Interviewer: The target is a blue (type 1) copper domain-containing protein from Ramlibacter: MSPLRAAAAVAAALPLLAAAATHTVTIENMKFQPEALQVKKGDQVIWLNKDLVPHTATAAGKFDSGAIASGKSWRWTAKSAGTVAYVCTYHPGMKGSVTVK

The starting binder is an antibody Fv: VH: QVQLVQSGAEVKKPGASVKVSCKASGYTFTDYGIHWVRQAPGQGLEWIGYINLDPGYTYYNQKFKNRVTMTRDTSTSTAYMELSRLRSEDTAVYYCARFYVGIGYYALALDIWGQGTTLTVSS VL: DIQMTQSPSSLSASVGDRVTITCKASQSLSYFSFNGVNWYQQKPGKAPKLLIYAASRLQSGVPSRFSGSGSGTDFTLTISPVQAEDFATYYCQQIHARTITFGAGTKLELK

Folding the sequences together gives this model.
Amino acid sequence: MSPLRAAAAVAAALPLLAAAATHTVTIENMKFQPEALQVKKGDQVIWLNKDLVPHTATAAGKFDSGAIASGKSWRWTAKSAGTVAYVCTYHPGMKGSVTVK
Amino acid sequence: QVQLVQSGAEVKKPGASVKVSCKASGYTFTDYGIHWVRQAPGQGLEWIGYINLDPGYTYYNQKFKNRVTMTRDTSTSTAYMELSRLRSEDTAVYYCARFYVGIGYYALALDIWGQGTTLTVSS
Amino acid sequence: DIQMTQSPSSLSASVGDRVTITCKASQSLSYFSFNGVNWYQQKPGKAPKLLIYAASRLQSGVPSRFSGSGSGTDFTLTISPVQAEDFATYYCQQIHARTITFGAGTKLELK
């Protein structure tokens, strides 16, 4: 009985390519939930407005959703590392942050 | 001309359901949501709920949460409110009203009202 | 929920008078920079009509004898001078994120 040598295809360990993730920030009761979000470069962030009043997600010089009407959403792609603070321009007490790593 | 026209008066027995319609004209129906407000005889205004018309999320006063359903048909520019398990205390005039969102999104008000639908619930 | 306390419940006046109706919110609205306080007029058998929005802004077609003021918790509607067509019931109304609330109403009657 000669041993059959199975050719083990050694799959070269390809680096696991992390697919870009999509994160949701829910706007509800005049709050961004989560208030502080951490994402990776290339990820997408969706702000979904679940209030009956309009909101914005606005970071001066970085991004501005404009009005996000009741039940609507806005999409943004994280391009640069760093932390971005943002507000709703309609409601000054509404604050959030996105940290891009 | 912007207007909201509601369905006619209803008489119901306790335990029944009612569905009131509110047809919009003179504006893009899905640009504004619809509030429903009722008024019992000799009483003040009571908010029932709100529906945004695209995508159709609903917001109910907790008092009515388990008895009210708000829907719309965008092809006919019509909003609906259905109230189930009726009781005599549900006797009221039922209004629909447009939720106006104005310049710079600072003006938030019920600017156009339907004529009202009278509901009488009696044995 | 934010409650609105409206006073007085009724008020008698003559044509030419100055009248003031007040509305008090159970919580300060300063955290939310837009006061969602609106004022409506309702005549018997008719739907309410918007008079004032954002506490102080006059709706199109509303006479300038109507004015609104206030911030935080305290809001007023002023009618000066009262005209014959102003005898009606007046409601304040507040908008919160997911709800709205009306005051109980003030009936303005001819003295």

Where do they meet?

Designer: Mostly at target loops. H: and L: mark the binder's heavy and light chains, each numbered sequentially; target residues have no prefix. H:Tyr50 and H:Phe99 rest against Leu52, whose backbone hydrogen-bonds to that of L:Ala97. CDR-H2 reaches Lys50 and Ser70 through Lys72, while CDR-L1 meets Tyr90 and His91. Every structure and binding outcome here is computed, not measured.

Interviewer: Is the candidate H:p.Val101Thr a gain or a loss for binding?

Designer: H:Val101, in CDR-H3, lies against Pro54. The prediction is a loss. Threonine finds no steady contact, and hydrogen bonds to Ser70 and Tyr90 disappear elsewhere. Its hydroxyl probably suits the nonpolar proline ring poorly.

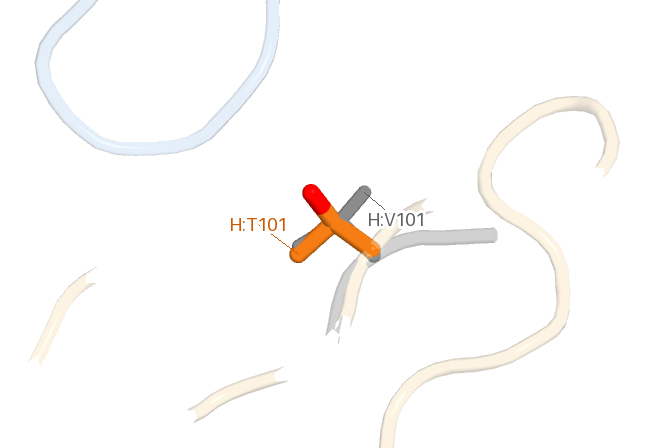
H:p.Val101Thr, with the old side chain gray and the new orange; target residues, blue in close-ups, are too distant to appear here. Dashes in these pictures mark polar contacts in a single prediction; the text follows the consensus of the predictions, so the two can differ.

Interviewer: True or false: against the baseline, our best design so far, L:p.Phe32Gly favors binding.

Designer: This CDR-L1 phenylalanine touches Met30 and His91. False; predicted binding is far worse. The candidate cannot be placed reliably, so its contacts are unknown. Glycine may remove needed hydrophobic bulk and loosen the loop.

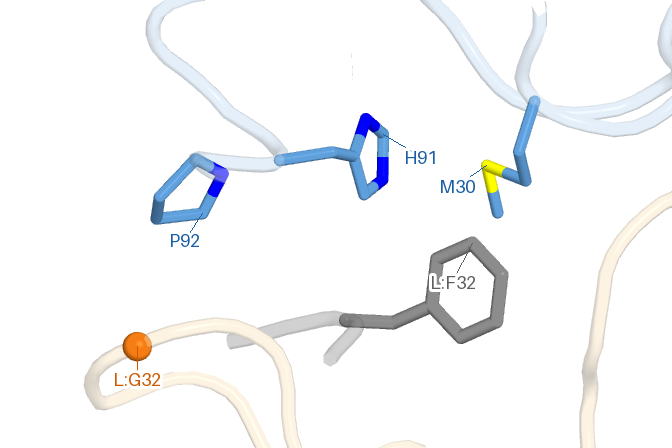
L:p.Phe32Gly laid onto the earlier pose, beside Met30, His91 and Pro92.

Interviewer: If we introduce H:p.Tyr59Asp, should the binder improve?

Designer: H:Tyr59, in CDR-H2, lies against Lys50 and Asp51 and hydrogen-bonds to the Lys50 backbone. No, expect a decline. Aspartate holds no lasting contact, and the salt bridge from H:Asp54 to Lys72 also goes. It is probably too short, and Asp51 may repel it.

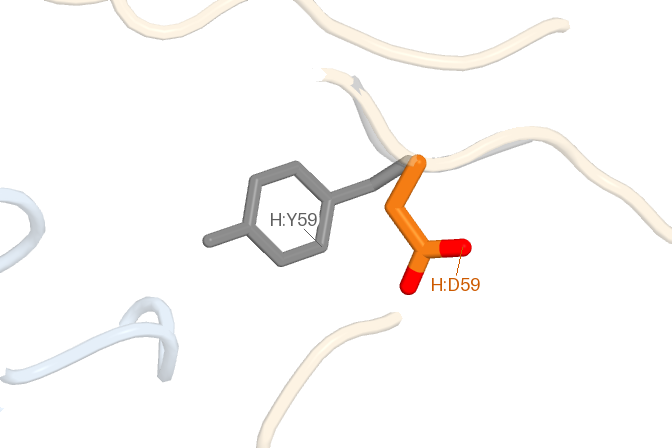
H:p.Tyr59Asp, with no target residue near enough to draw.

Interviewer: True or false: L:p.Thr99Trp strengthens binding.

Designer: This CDR-L3 threonine only grazes Leu52. True, modelled binding improves, and this becomes the baseline. Tryptophan also just grazes Leu52, while His91 gains a hydrogen bond from L:Asn35 and loses its packing with L:Phe32. Tryptophan's own contacts do not explain the gain.

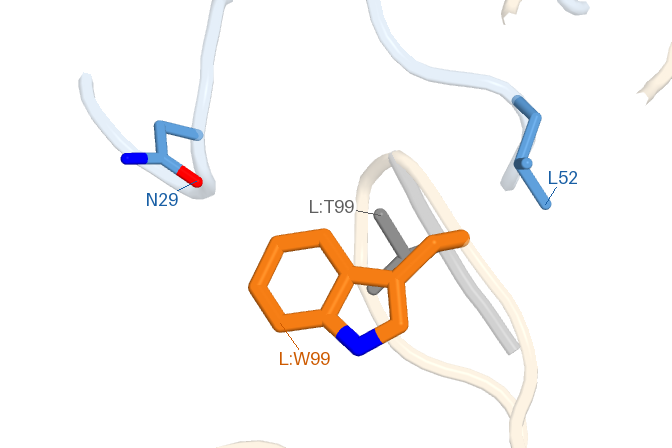
L:p.Thr99Trp beside Asn29 and Leu52.

Interviewer: What does H:p.Pro55Leu do to affinity?

Designer: H:Pro55, in CDR-H2, sits against Gly71. The substitution raises predicted affinity and is kept. Leucine reaches Leu48 on a target strand, H:Tyr57 engages Lys50, and H:Tyr59 hydrogen-bonds to Glu28, though hydrogen bonds to Ser70 and Lys72 are lost. The hydrophobic pairing and a resettled loop plausibly outweigh those losses.

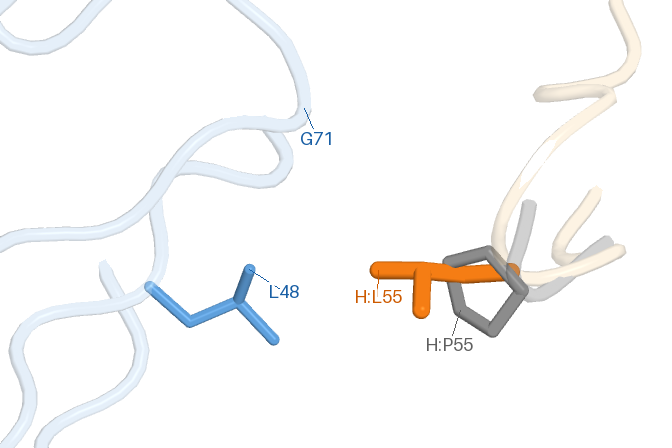
H:p.Pro55Leu with Leu48 and Gly71.

Interviewer: Explain briefly how H:p.Val101Thr together with L:p.Arg98Ile changes binding.

Designer: H:Val101 now only brushes Ala69 and Ser70; L:Arg98, in CDR-L3, meets Glu28 and Asn29. The pair boosts computed binding, and both carry forward. H:Thr101 skims Ser70, L:Ile98 keeps Asn29, and L:Ala97 gains Asn29 while leaving Asp51. Compact isoleucine may fit better, and threonine may cost less with no Pro54 packing to lose, but neither can be credited alone.

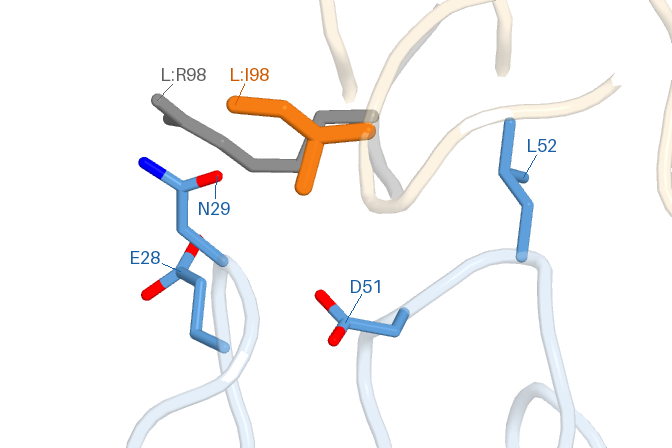
L:p.Arg98Ile among Glu28, Asn29, Asp51 and Leu52.

Interviewer: Is L:p.Ala97Gly a gain or a loss?

Designer: The alanine nestles against Asn29 and Met30, with its backbone bonded to Leu52. A large loss is predicted, so alanine stays. Glycine keeps the hydrogen bond but loses the packing, and new contacts from its neighbors do not compensate. The methyl group likely fills a small hollow and steadies the loop.

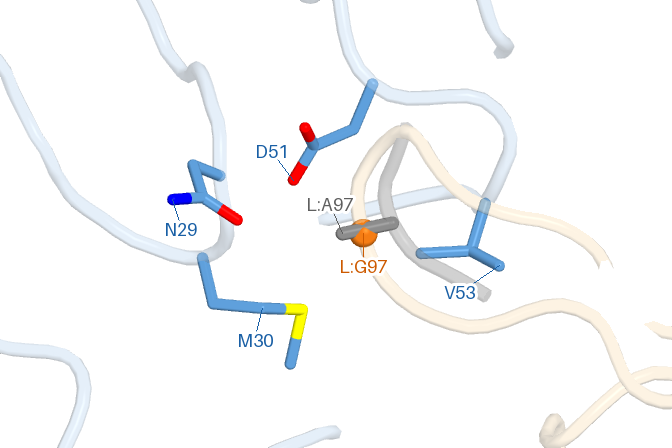
L:p.Ala97Gly with Asn29, Met30, Asp51 and Val53.

Interviewer: True or false: relative to the baseline, H:p.Tyr57Gln favors binding.

Designer: This CDR-H2 tyrosine leans on Lys50. False; it strongly disfavors modelled binding. The binder adopts a different pose, with glutamine scarcely reaching Thr89. The aromatic ring may help hold the binder in position.

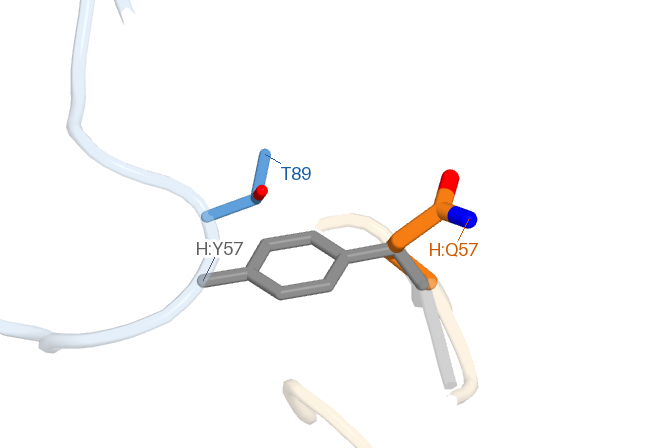
H:p.Tyr57Gln near Thr89, with the old binder laid onto the new pose.

Interviewer: Should we expect improvement from H:p.Tyr57Gly?

Designer: The same Lys50 contact is at stake. No, expect a steep decline. Glycine makes no stable contact, although H:Tyr59 now presses on Lys50. Both replacements suggest that this position needs a broad ring against the lysine.

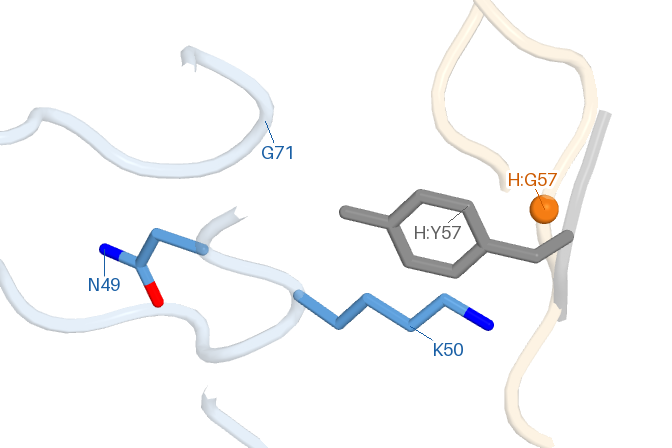
H:p.Tyr57Gly beside Asn49, Lys50 and Gly71.

Interviewer: True or false: L:p.Ser33Leu strengthens binding.

Designer: This CDR-L1 serine lightly touches Tyr90. False; predicted binding is essentially unchanged, and the baseline stands. Leucine finds no steady partner, so probably little is lost or gained.

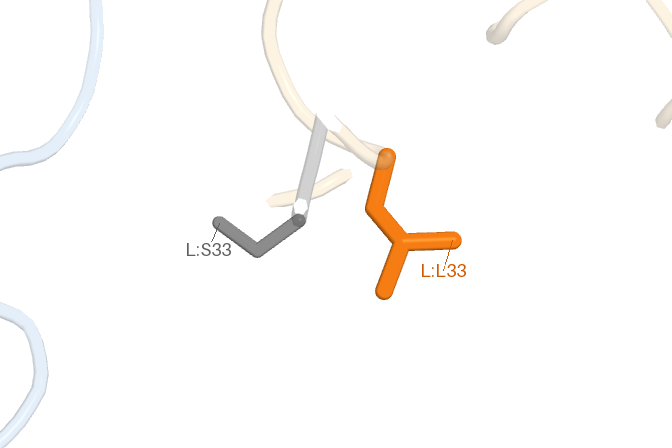
L:p.Ser33Leu, with no target residue close enough to show.

Interviewer: What do H:p.Leu55Tyr and L:p.Ala97Lys together do to affinity?

Designer: H:Leu55 meets Leu48; L:Ala97 meets Asn29, Met30 and the Leu52 backbone. The pair sharply reduces computed affinity. Both new residues keep those partners, while L:Ile98 moves from Asn29 to Asp51, so the contacts explain little. Lysine may crowd a site sized for alanine, but the tyrosine could also be responsible.

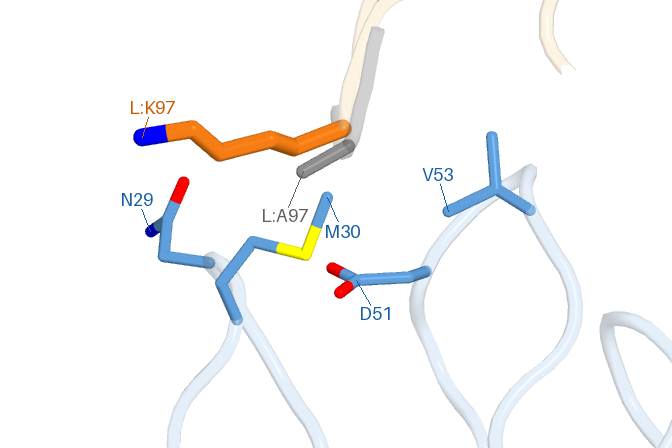
L:p.Ala97Lys among Asn29, Met30, Asp51 and Val53.

Interviewer: Explain how L:p.His96Leu with L:p.Ile98His changes binding.

Designer: In CDR-L3, L:His96 skims Leu52 and Val53, and L:Ile98 rests on Asn29. The pair erodes predicted binding and is dropped. Leucine reaches Met30 and histidine retains Asn29, so the contacts offer no clear cause.

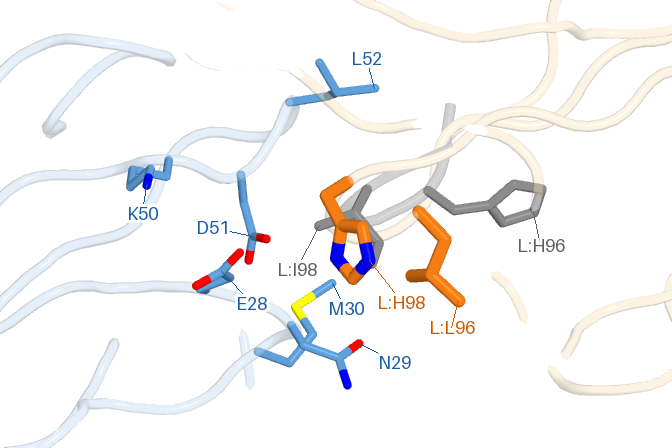
L:p.His96Leu and L:p.Ile98His, with target residues including Asn29, Met30 and Leu52.

Interviewer: Is L:p.Ile95Lys a gain or a loss?

Designer: This CDR-L3 isoleucine presses against Leu52. A large loss, by prediction. Lysine contacts Val53 instead, probably thinning the cover around Leu52 and putting a charge into a hydrophobic patch.

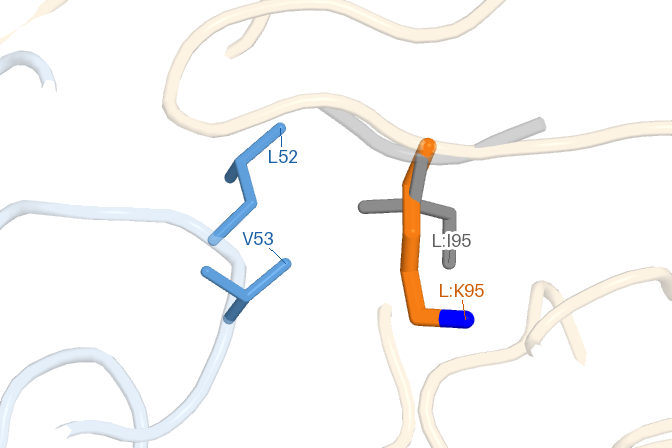
L:p.Ile95Lys beside Leu52 and Val53.

Interviewer: True or false: compared with the baseline, L:p.Ser33Ile favors binding.

Designer: The serine, again, only brushes Tyr90. False; expected binding is about the same, so serine stays. Isoleucine does settle against Tyr90, and H:Tyr57 gains a hydrogen bond to the Lys50 backbone. As with leucine, though, this side chain seems to matter little.

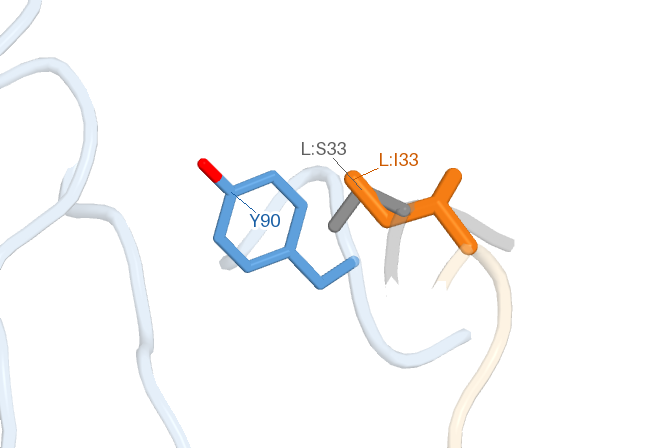
L:p.Ser33Ile next to Tyr90.

Interviewer: If we introduce L:p.Tyr31Leu and L:p.Phe32Leu, should the binder improve?

Designer: In CDR-L1, L:Tyr31 grazes Tyr90 and His91, and L:Phe32 now lies against Tyr90. No, expect no meaningful change; neither is kept. L:Leu31 skims His91 and L:Leu32 preserves the Tyr90 contact. Unlike glycine, leucine apparently supplies enough hydrophobic bulk.

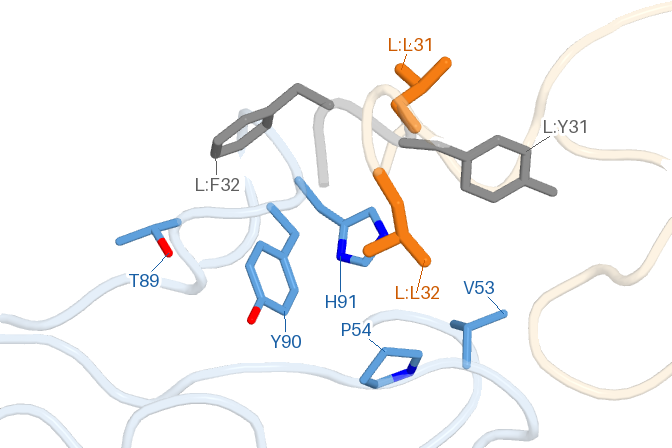
L:p.Tyr31Leu and L:p.Phe32Leu with Val53, Pro54, Thr89, Tyr90 and His91.

Interviewer: Which design comes out best overall?

Designer: The one carrying H:p.Pro55Leu, H:p.Val101Thr, L:p.Arg98Ile and L:p.Thr99Trp. It is predicted to bind far better than the start, with a confidently modelled interface: VH: QVQLVQSGAEVKKPGASVKVSCKASGYTFTDYGIHWVRQAPGQGLEWIGYINLDLGYTYYNQKFKNRVTMTRDTSTSTAYMELSRLRSEDTAVYYCARFYTGIGYYALALDIWGQGTTLTVSS VL: DIQMTQSPSSLSASVGDRVTITCKASQSLSYFSFNGVNWYQQKPGKAPKLLIYAASRLQSGVPSRFSGSGSGTDFTLTISPVQAEDFATYYCQQIHAIWITFGAGTKLELK

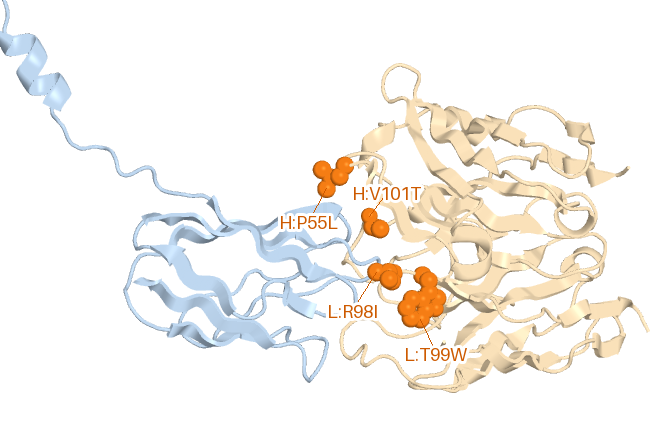
The final complex, with the target pale blue, the binder pale orange and the changed side chains as orange spheres.

Interviewer: So what does this target want from a binder?

Designer: The predictions favor a largely hydrophobic enclosure for Leu52, built from H:His35, H:Tyr50, H:Phe99 and L:Ile95, with H:Leu108 on Val53 and H:Tyr105 on Pro54. Beside it, they favor the small L:Ala97 against Asn29 and Met30, its backbone bonded to Leu52. In CDR-H2, they favor aliphatic H:Leu55 on Leu48 and aromatic H:Tyr57 and H:Tyr59 around Lys50 and Glu28.

L:Trp99 appears to help indirectly, while L:Ile98 and H:Thr101 are supported only as a pair. Near Tyr90, the site of L:Phe32 seems to need hydrophobic bulk, whereas enlarging L:Ser33 brings no predicted benefit. The predictions argue against glycine at packing positions, smaller polar replacements for those two CDR-H2 tyrosines, and lysine beside Leu52 and Val53.